# Reshaping a minibinder against a Dietzia DUF4439 protein

The target was a DUF4439 domain-containing protein from Dietzia, possibly one domain of it: MTNFDGIRSEHAAAYGYGLILPLADSSINAACRRMLEQHRSLADRAQLLWPEAPPAEAGYSTSEALETSWDALIFAVRLESDACEGWASQLAAEDQTEEQRAFAAEALEKATVQMARWRNIIPGAPFSPLPGL

The starting design was a 93-residue minibinder: SELEEKLEELDKKFDKKLKKKISKGVRKLLEIIEELDAKKKELSSGSSSSSSSEVEEIKELEKEEIKEFSQFLREVAEESNEYSKEFKKLLAQ

The site was mostly helical. The binder's first helix lay along target residues from Leu91 to Asn120, with salt bridges to Glu94, Arg101 and Arg117. Its second helix met the target's Ala88, Thr112, Asn120 and a loop including Phe127, Pro129 and Leu130.

All structures and changes in binding described here were computed, not measured. Each trial altered the parent, meaning the best design up to that point.

## E65D

The binder's Glu65, in the second helix, only grazed the target's Ala92. The binder with E65D was predicted to bind far more weakly than the parent, and no reliable pose emerged. Aspartate is shorter and favors helices less, which may have mattered, but so faint a contact does not explain the loss.

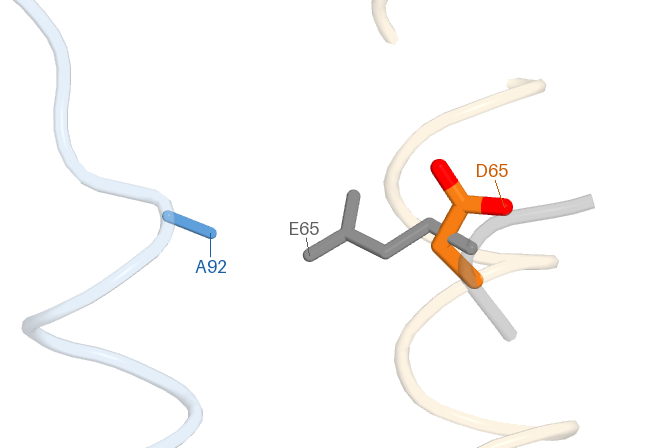
E65D beside the target's Ala92, with the old side chain gray, the new one orange and target residues blue. Throughout, dashed lines are the polar contacts of just the one model drawn; the description keeps to bonds found in a majority of the models.

## L73V

The binder's Leu73 rested against Leu130 in the target loop. Once L73V was introduced, the modelled interaction weakened. Valine touched the target's Pro129 instead, and its shorter side chain probably filled this space less well.

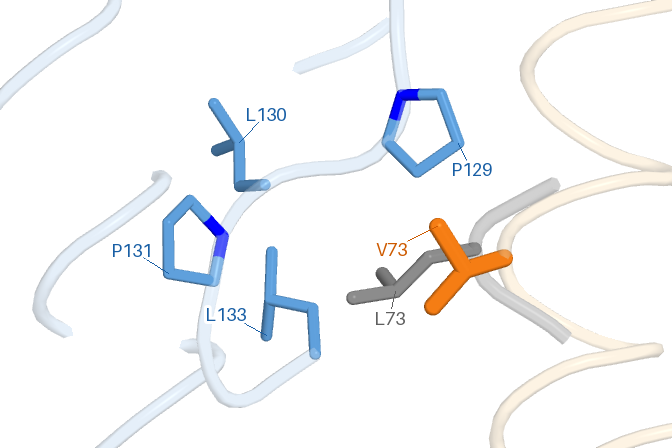
L73V with the target's Pro129, Leu130, Pro131 and Leu133.

## R74N

The binder's Arg74 leaned on the target's Pro129. With R74N, predicted binding held steady. Asparagine only brushed the proline, suggesting that neither arginine's reach nor its charge contributed much.

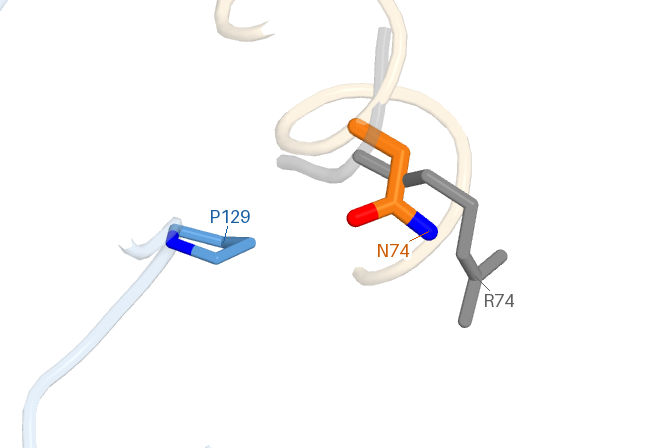
R74N beside the target's Pro129.

## F69M

The binder's Phe69 covered the target's Ala88. F69M was expected to lower affinity. Methionine kept that contact, but a flexible chain probably covers a small alanine less effectively than a broad, rigid ring.

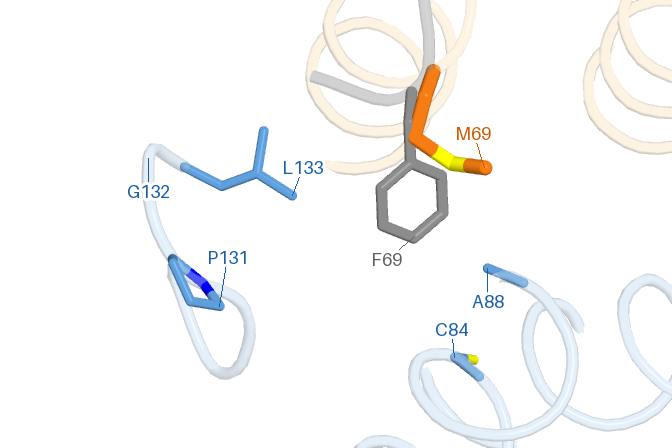
F69M with the target's Cys84, Ala88, Pro131, Gly132 and Leu133.

## L73F

This trial returned to the binder's Leu73, which lay against the target's Leu130. With L73F, predicted binding got much better. The ring reached the target's Cys84 and Pro131, and the binder's Phe69 gained contact with Ala92. Taken with valine's result, this suggested a hydrophobic space between helix and loop that rewarded a larger side chain. The L73F design became the parent.

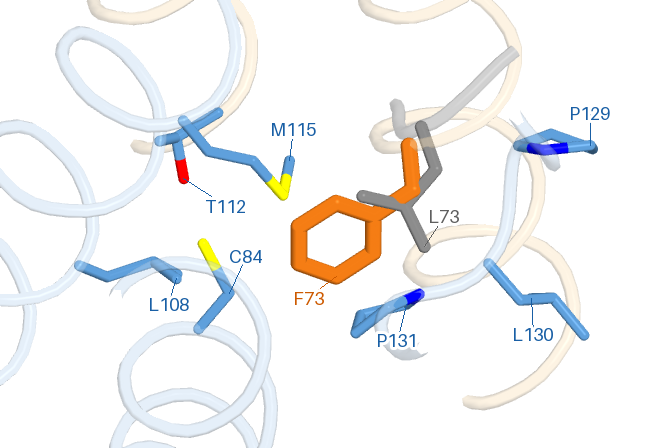
L73F among the target's Cys84, Leu108, Thr112, Met115, Pro129, Leu130 and Pro131.

## K89E

The binder's Lys89, late in the second helix, had no lasting contact with the target. As a result of K89E, predicted affinity was neither gained nor lost. Glutamate also stayed clear, so the charge reversal was probably too remote to matter.

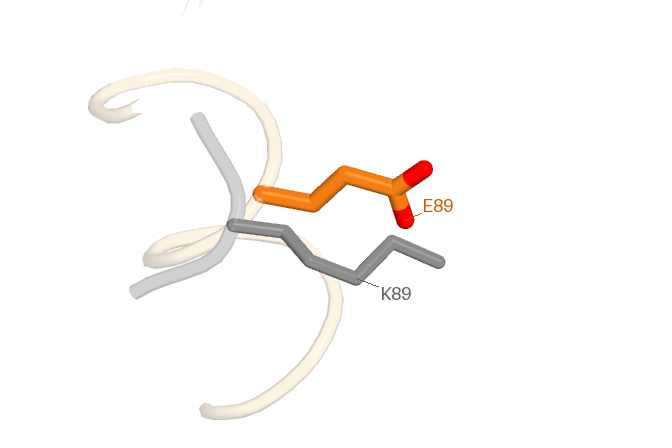
K89E, with no target residue near enough to draw.

## R74K

The binder's Arg74 still lay against the target's Pro129. The binder with R74K was predicted to be comparable to the parent. Lysine kept the charge but hardly reached the proline, again suggesting that this contact was dispensable.

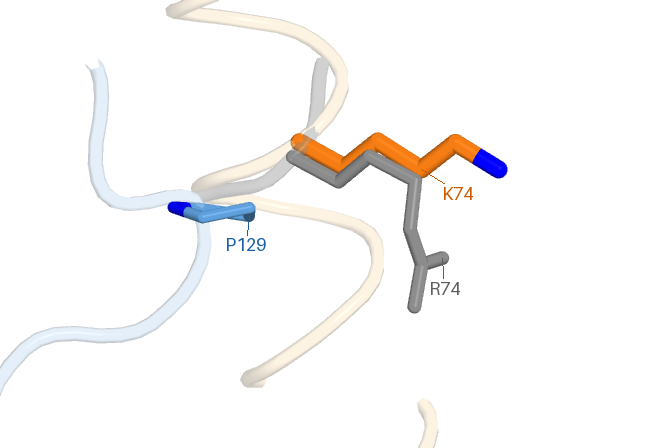
R74K beside the target's Pro129.

## F72L

The binder's Phe72 sat against the target's Thr112. Once F72L was introduced, the computed interaction weakened. Leucine made no consistent target contact, and the binder's Phe69, Phe73 and Arg74 lost their respective contacts with Ala92, Pro131 and Pro129. New contacts from binder Leu29 to target Leu91 and binder Phe73 to target Met115 apparently did not compensate. The ring probably both reached the target and helped seat its neighbors.

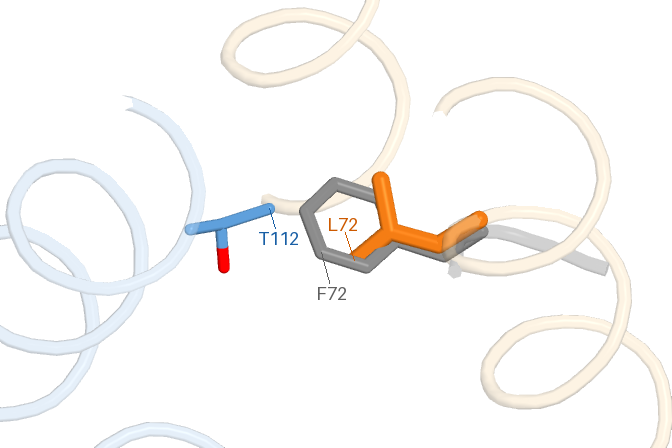
F72L beside the target's Thr112.

## S80N

The binder's Ser80 formed a hydrogen bond with the target's Asn120. Introducing S80N gave tighter predicted binding. Asparagine kept that bond, added another to the backbone of the target's Ala116, and nestled against Ala116 and Arg119. The binder's Phe14 also gained contact with Ala116, and Phe73 with Met115. The longer amide, able to both donate and accept hydrogen bonds, probably bridged partners that serine could not. The L73F/S80N design became the parent.

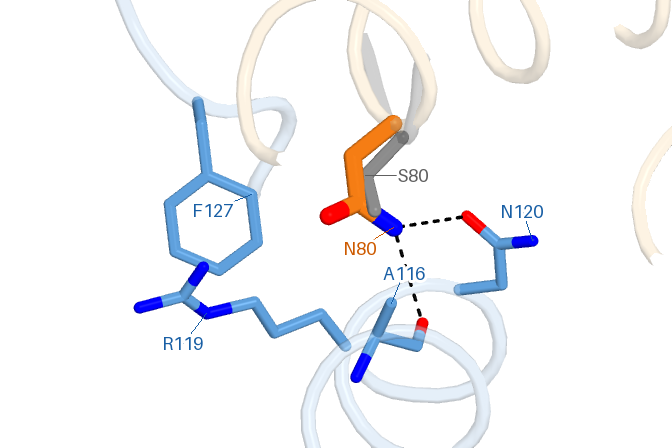
S80N with the target's Ala116, Arg119, Asn120 and Phe127.

## D15E

The binder's Asp15, in the first helix, formed a salt bridge with the target's Arg117. D15E was expected to leave affinity intact. Glutamate preserved the bridge, presumably because the flexible arginine could accommodate either length of acid.

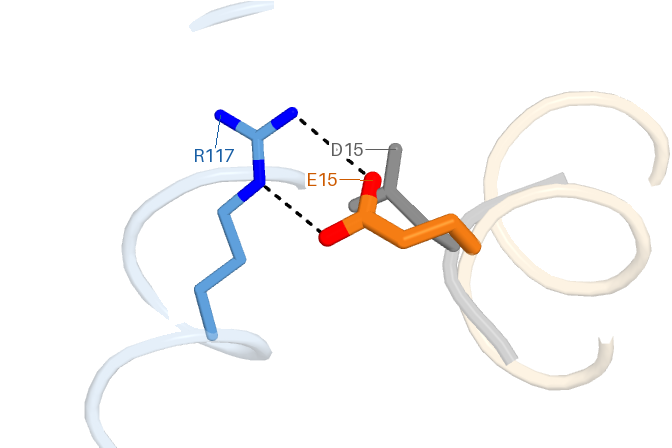
D15E beside the target's Arg117.

## D15P

The same binder aspartate, paired with the target's Arg117, was next changed to proline. With D15P, predicted binding got much worse. Proline touched the arginine but could not form a salt bridge. The binder's Phe14 lost contact with Ala116, and Leu18 with Val113 and Ala116. Proline lacks the backbone NH that a helix needs, so distortion probably added to the loss of charge, though this trial could not separate the two.

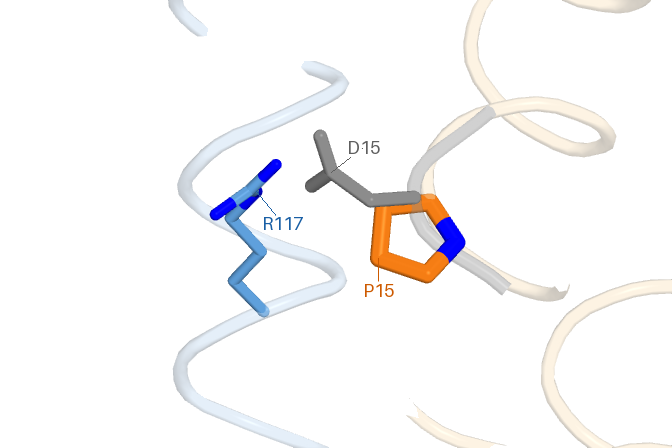
D15P beside the target's Arg117.

## N80P

The binder's Asn80 was hydrogen-bonded to the target's Asn120 and the backbone of Ala116. As a result of N80P, a great deal of predicted affinity was lost. Proline held no lasting contact and the pose shifted. Contacts with the target's Ala88 and Glu94 passed from the binder's Phe69 and Lys40 to its Ile66 and Lys59. The likely cause was the loss of both hydrogen bonds, together with strain in the helix.

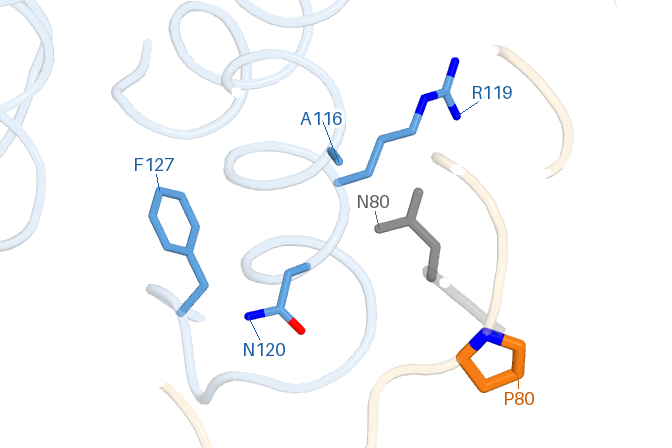
N80P with the target's Ala116, Arg119, Asn120 and Phe127.

## E65Y

The binder's Glu65 made only glancing contact with the target's Ala92. The binder with E65Y was predicted to bind about as well as the parent. Tyrosine lay against the target's Ala88 and Ala92 and hydrogen-bonded to the Ala88 backbone. The pose shifted, however, and the binder's Phe69 left Ala92 while gaining Cys84 and Glu85. Gains and rearrangement may have cancelled out. This position evidently did not need a negative charge, and the earlier aspartate result remained unexplained by contacts.

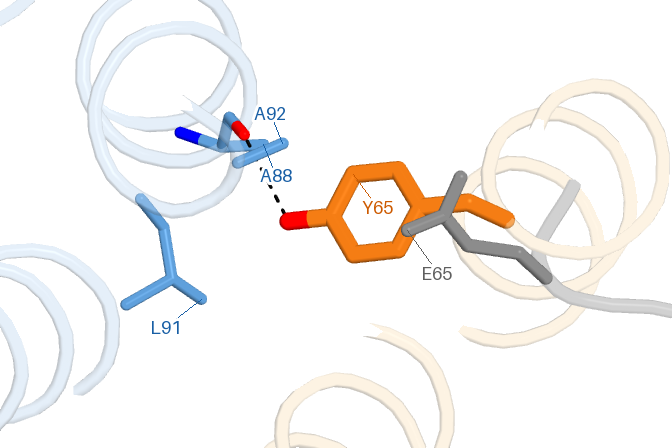
E65Y with the target's Ala88, Leu91 and Ala92.

## S84A

The binder's Ser84 had no persistent target contact. Once S84A was introduced, the modelled interaction was essentially unaltered. Alanine made no persistent contact either, suggesting that the hydroxyl had contributed little.

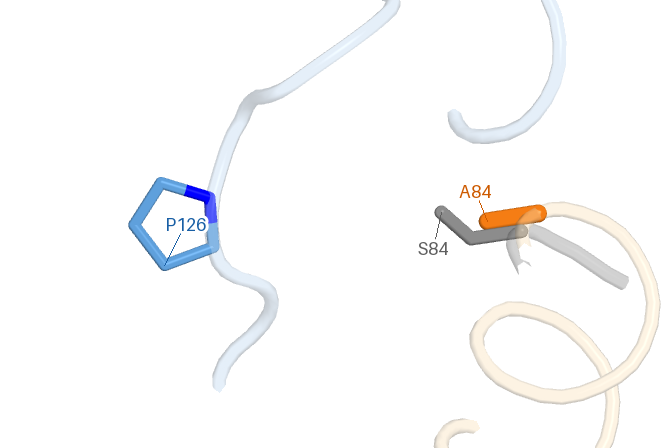
S84A near the target's Pro126.

## I22D

The binder's Ile22 pressed against the target's Glu109, Thr112 and Val113. Introducing I22D gave far looser predicted binding. Aspartate held none of these contacts, the pose shifted, and the binder's Phe14 and Leu18 came away from Ala116. New salt bridges elsewhere did not rescue it. A carboxylate was probably costly to bury here, and may also have been repelled by Glu109.

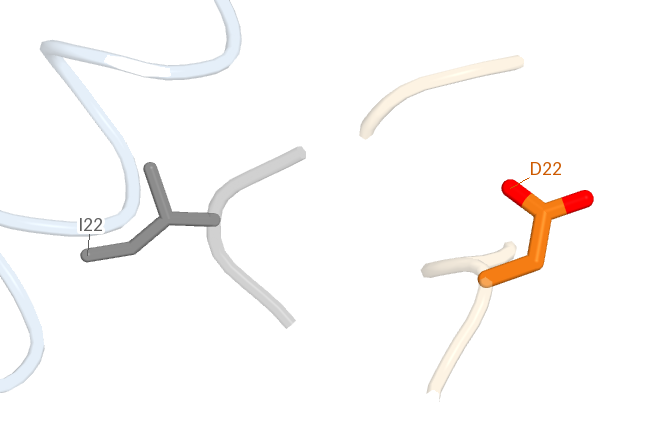
I22D, with the old binder overlaid on the new pose and no target residue near enough to draw.

## S45T

The binder's Ser45, at the end of the first helix, did not engage the target. S45T was expected to leave affinity as it was. Threonine likewise made no lasting contact, so its extra methyl group probably had nothing on the target to meet.

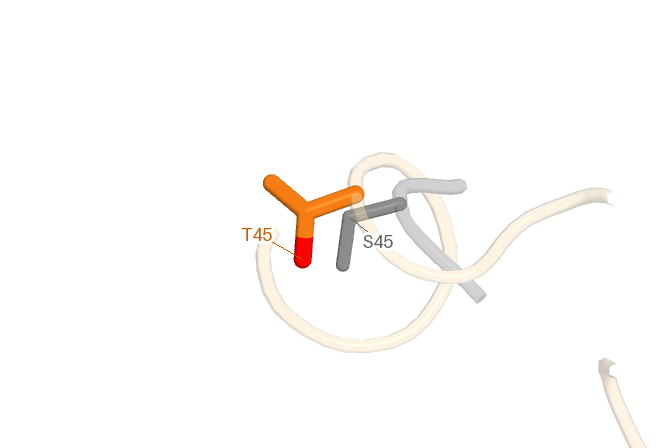
S45T, with no target residue near enough to draw.

## The resulting design

The best design overall carried L73F/S80N: SELEEKLEELDKKFDKKLKKKISKGVRKLLEIIEELDAKKKELSSGSSSSSSSEVEEIKELEKEEIKEFSQFFREVAEENNEYSKEFKKLLAQ

It was predicted to bind far better than the starting design, with a confidently modelled interface.

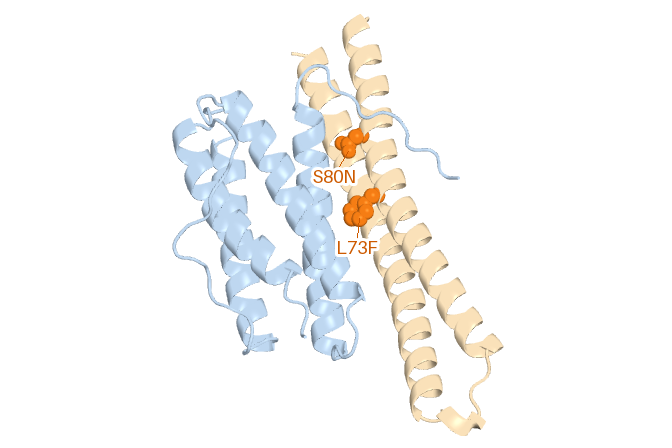
The whole final complex, with the target pale blue, the binder pale orange and side chains that differ from the start as orange spheres.

## What this target wants from a binder

The predictions favored three aromatic rings on the binder's second helix: Phe69 over the target's Ala88 and Ala92, Phe72 against Thr112, and Phe73 against Cys84 and Met115 in the final model. Every nonaromatic residue tried at these positions did worse than phenylalanine. At binder position 80, they favored an asparagine that could hydrogen-bond to both the target's Asn120 and the Ala116 backbone.

On the binder's first helix, the models favored hydrophobic Ile22 and either acid at position 15, facing the target's Arg117. The binder's Phe14, Leu18, Val26, Leu30 and Ile33 completed the hydrophobic face, and Asp37 and Lys40 paired with the target's Arg101 and Glu94, though none of these was varied. Binder positions 45, 74, 84 and 89 tolerated the substitutions tried.

The predictions argued against shrinking the aromatic side chains, placing proline within the contacting helices, and putting aspartate at binder position 22 or, for less clear reasons, 65.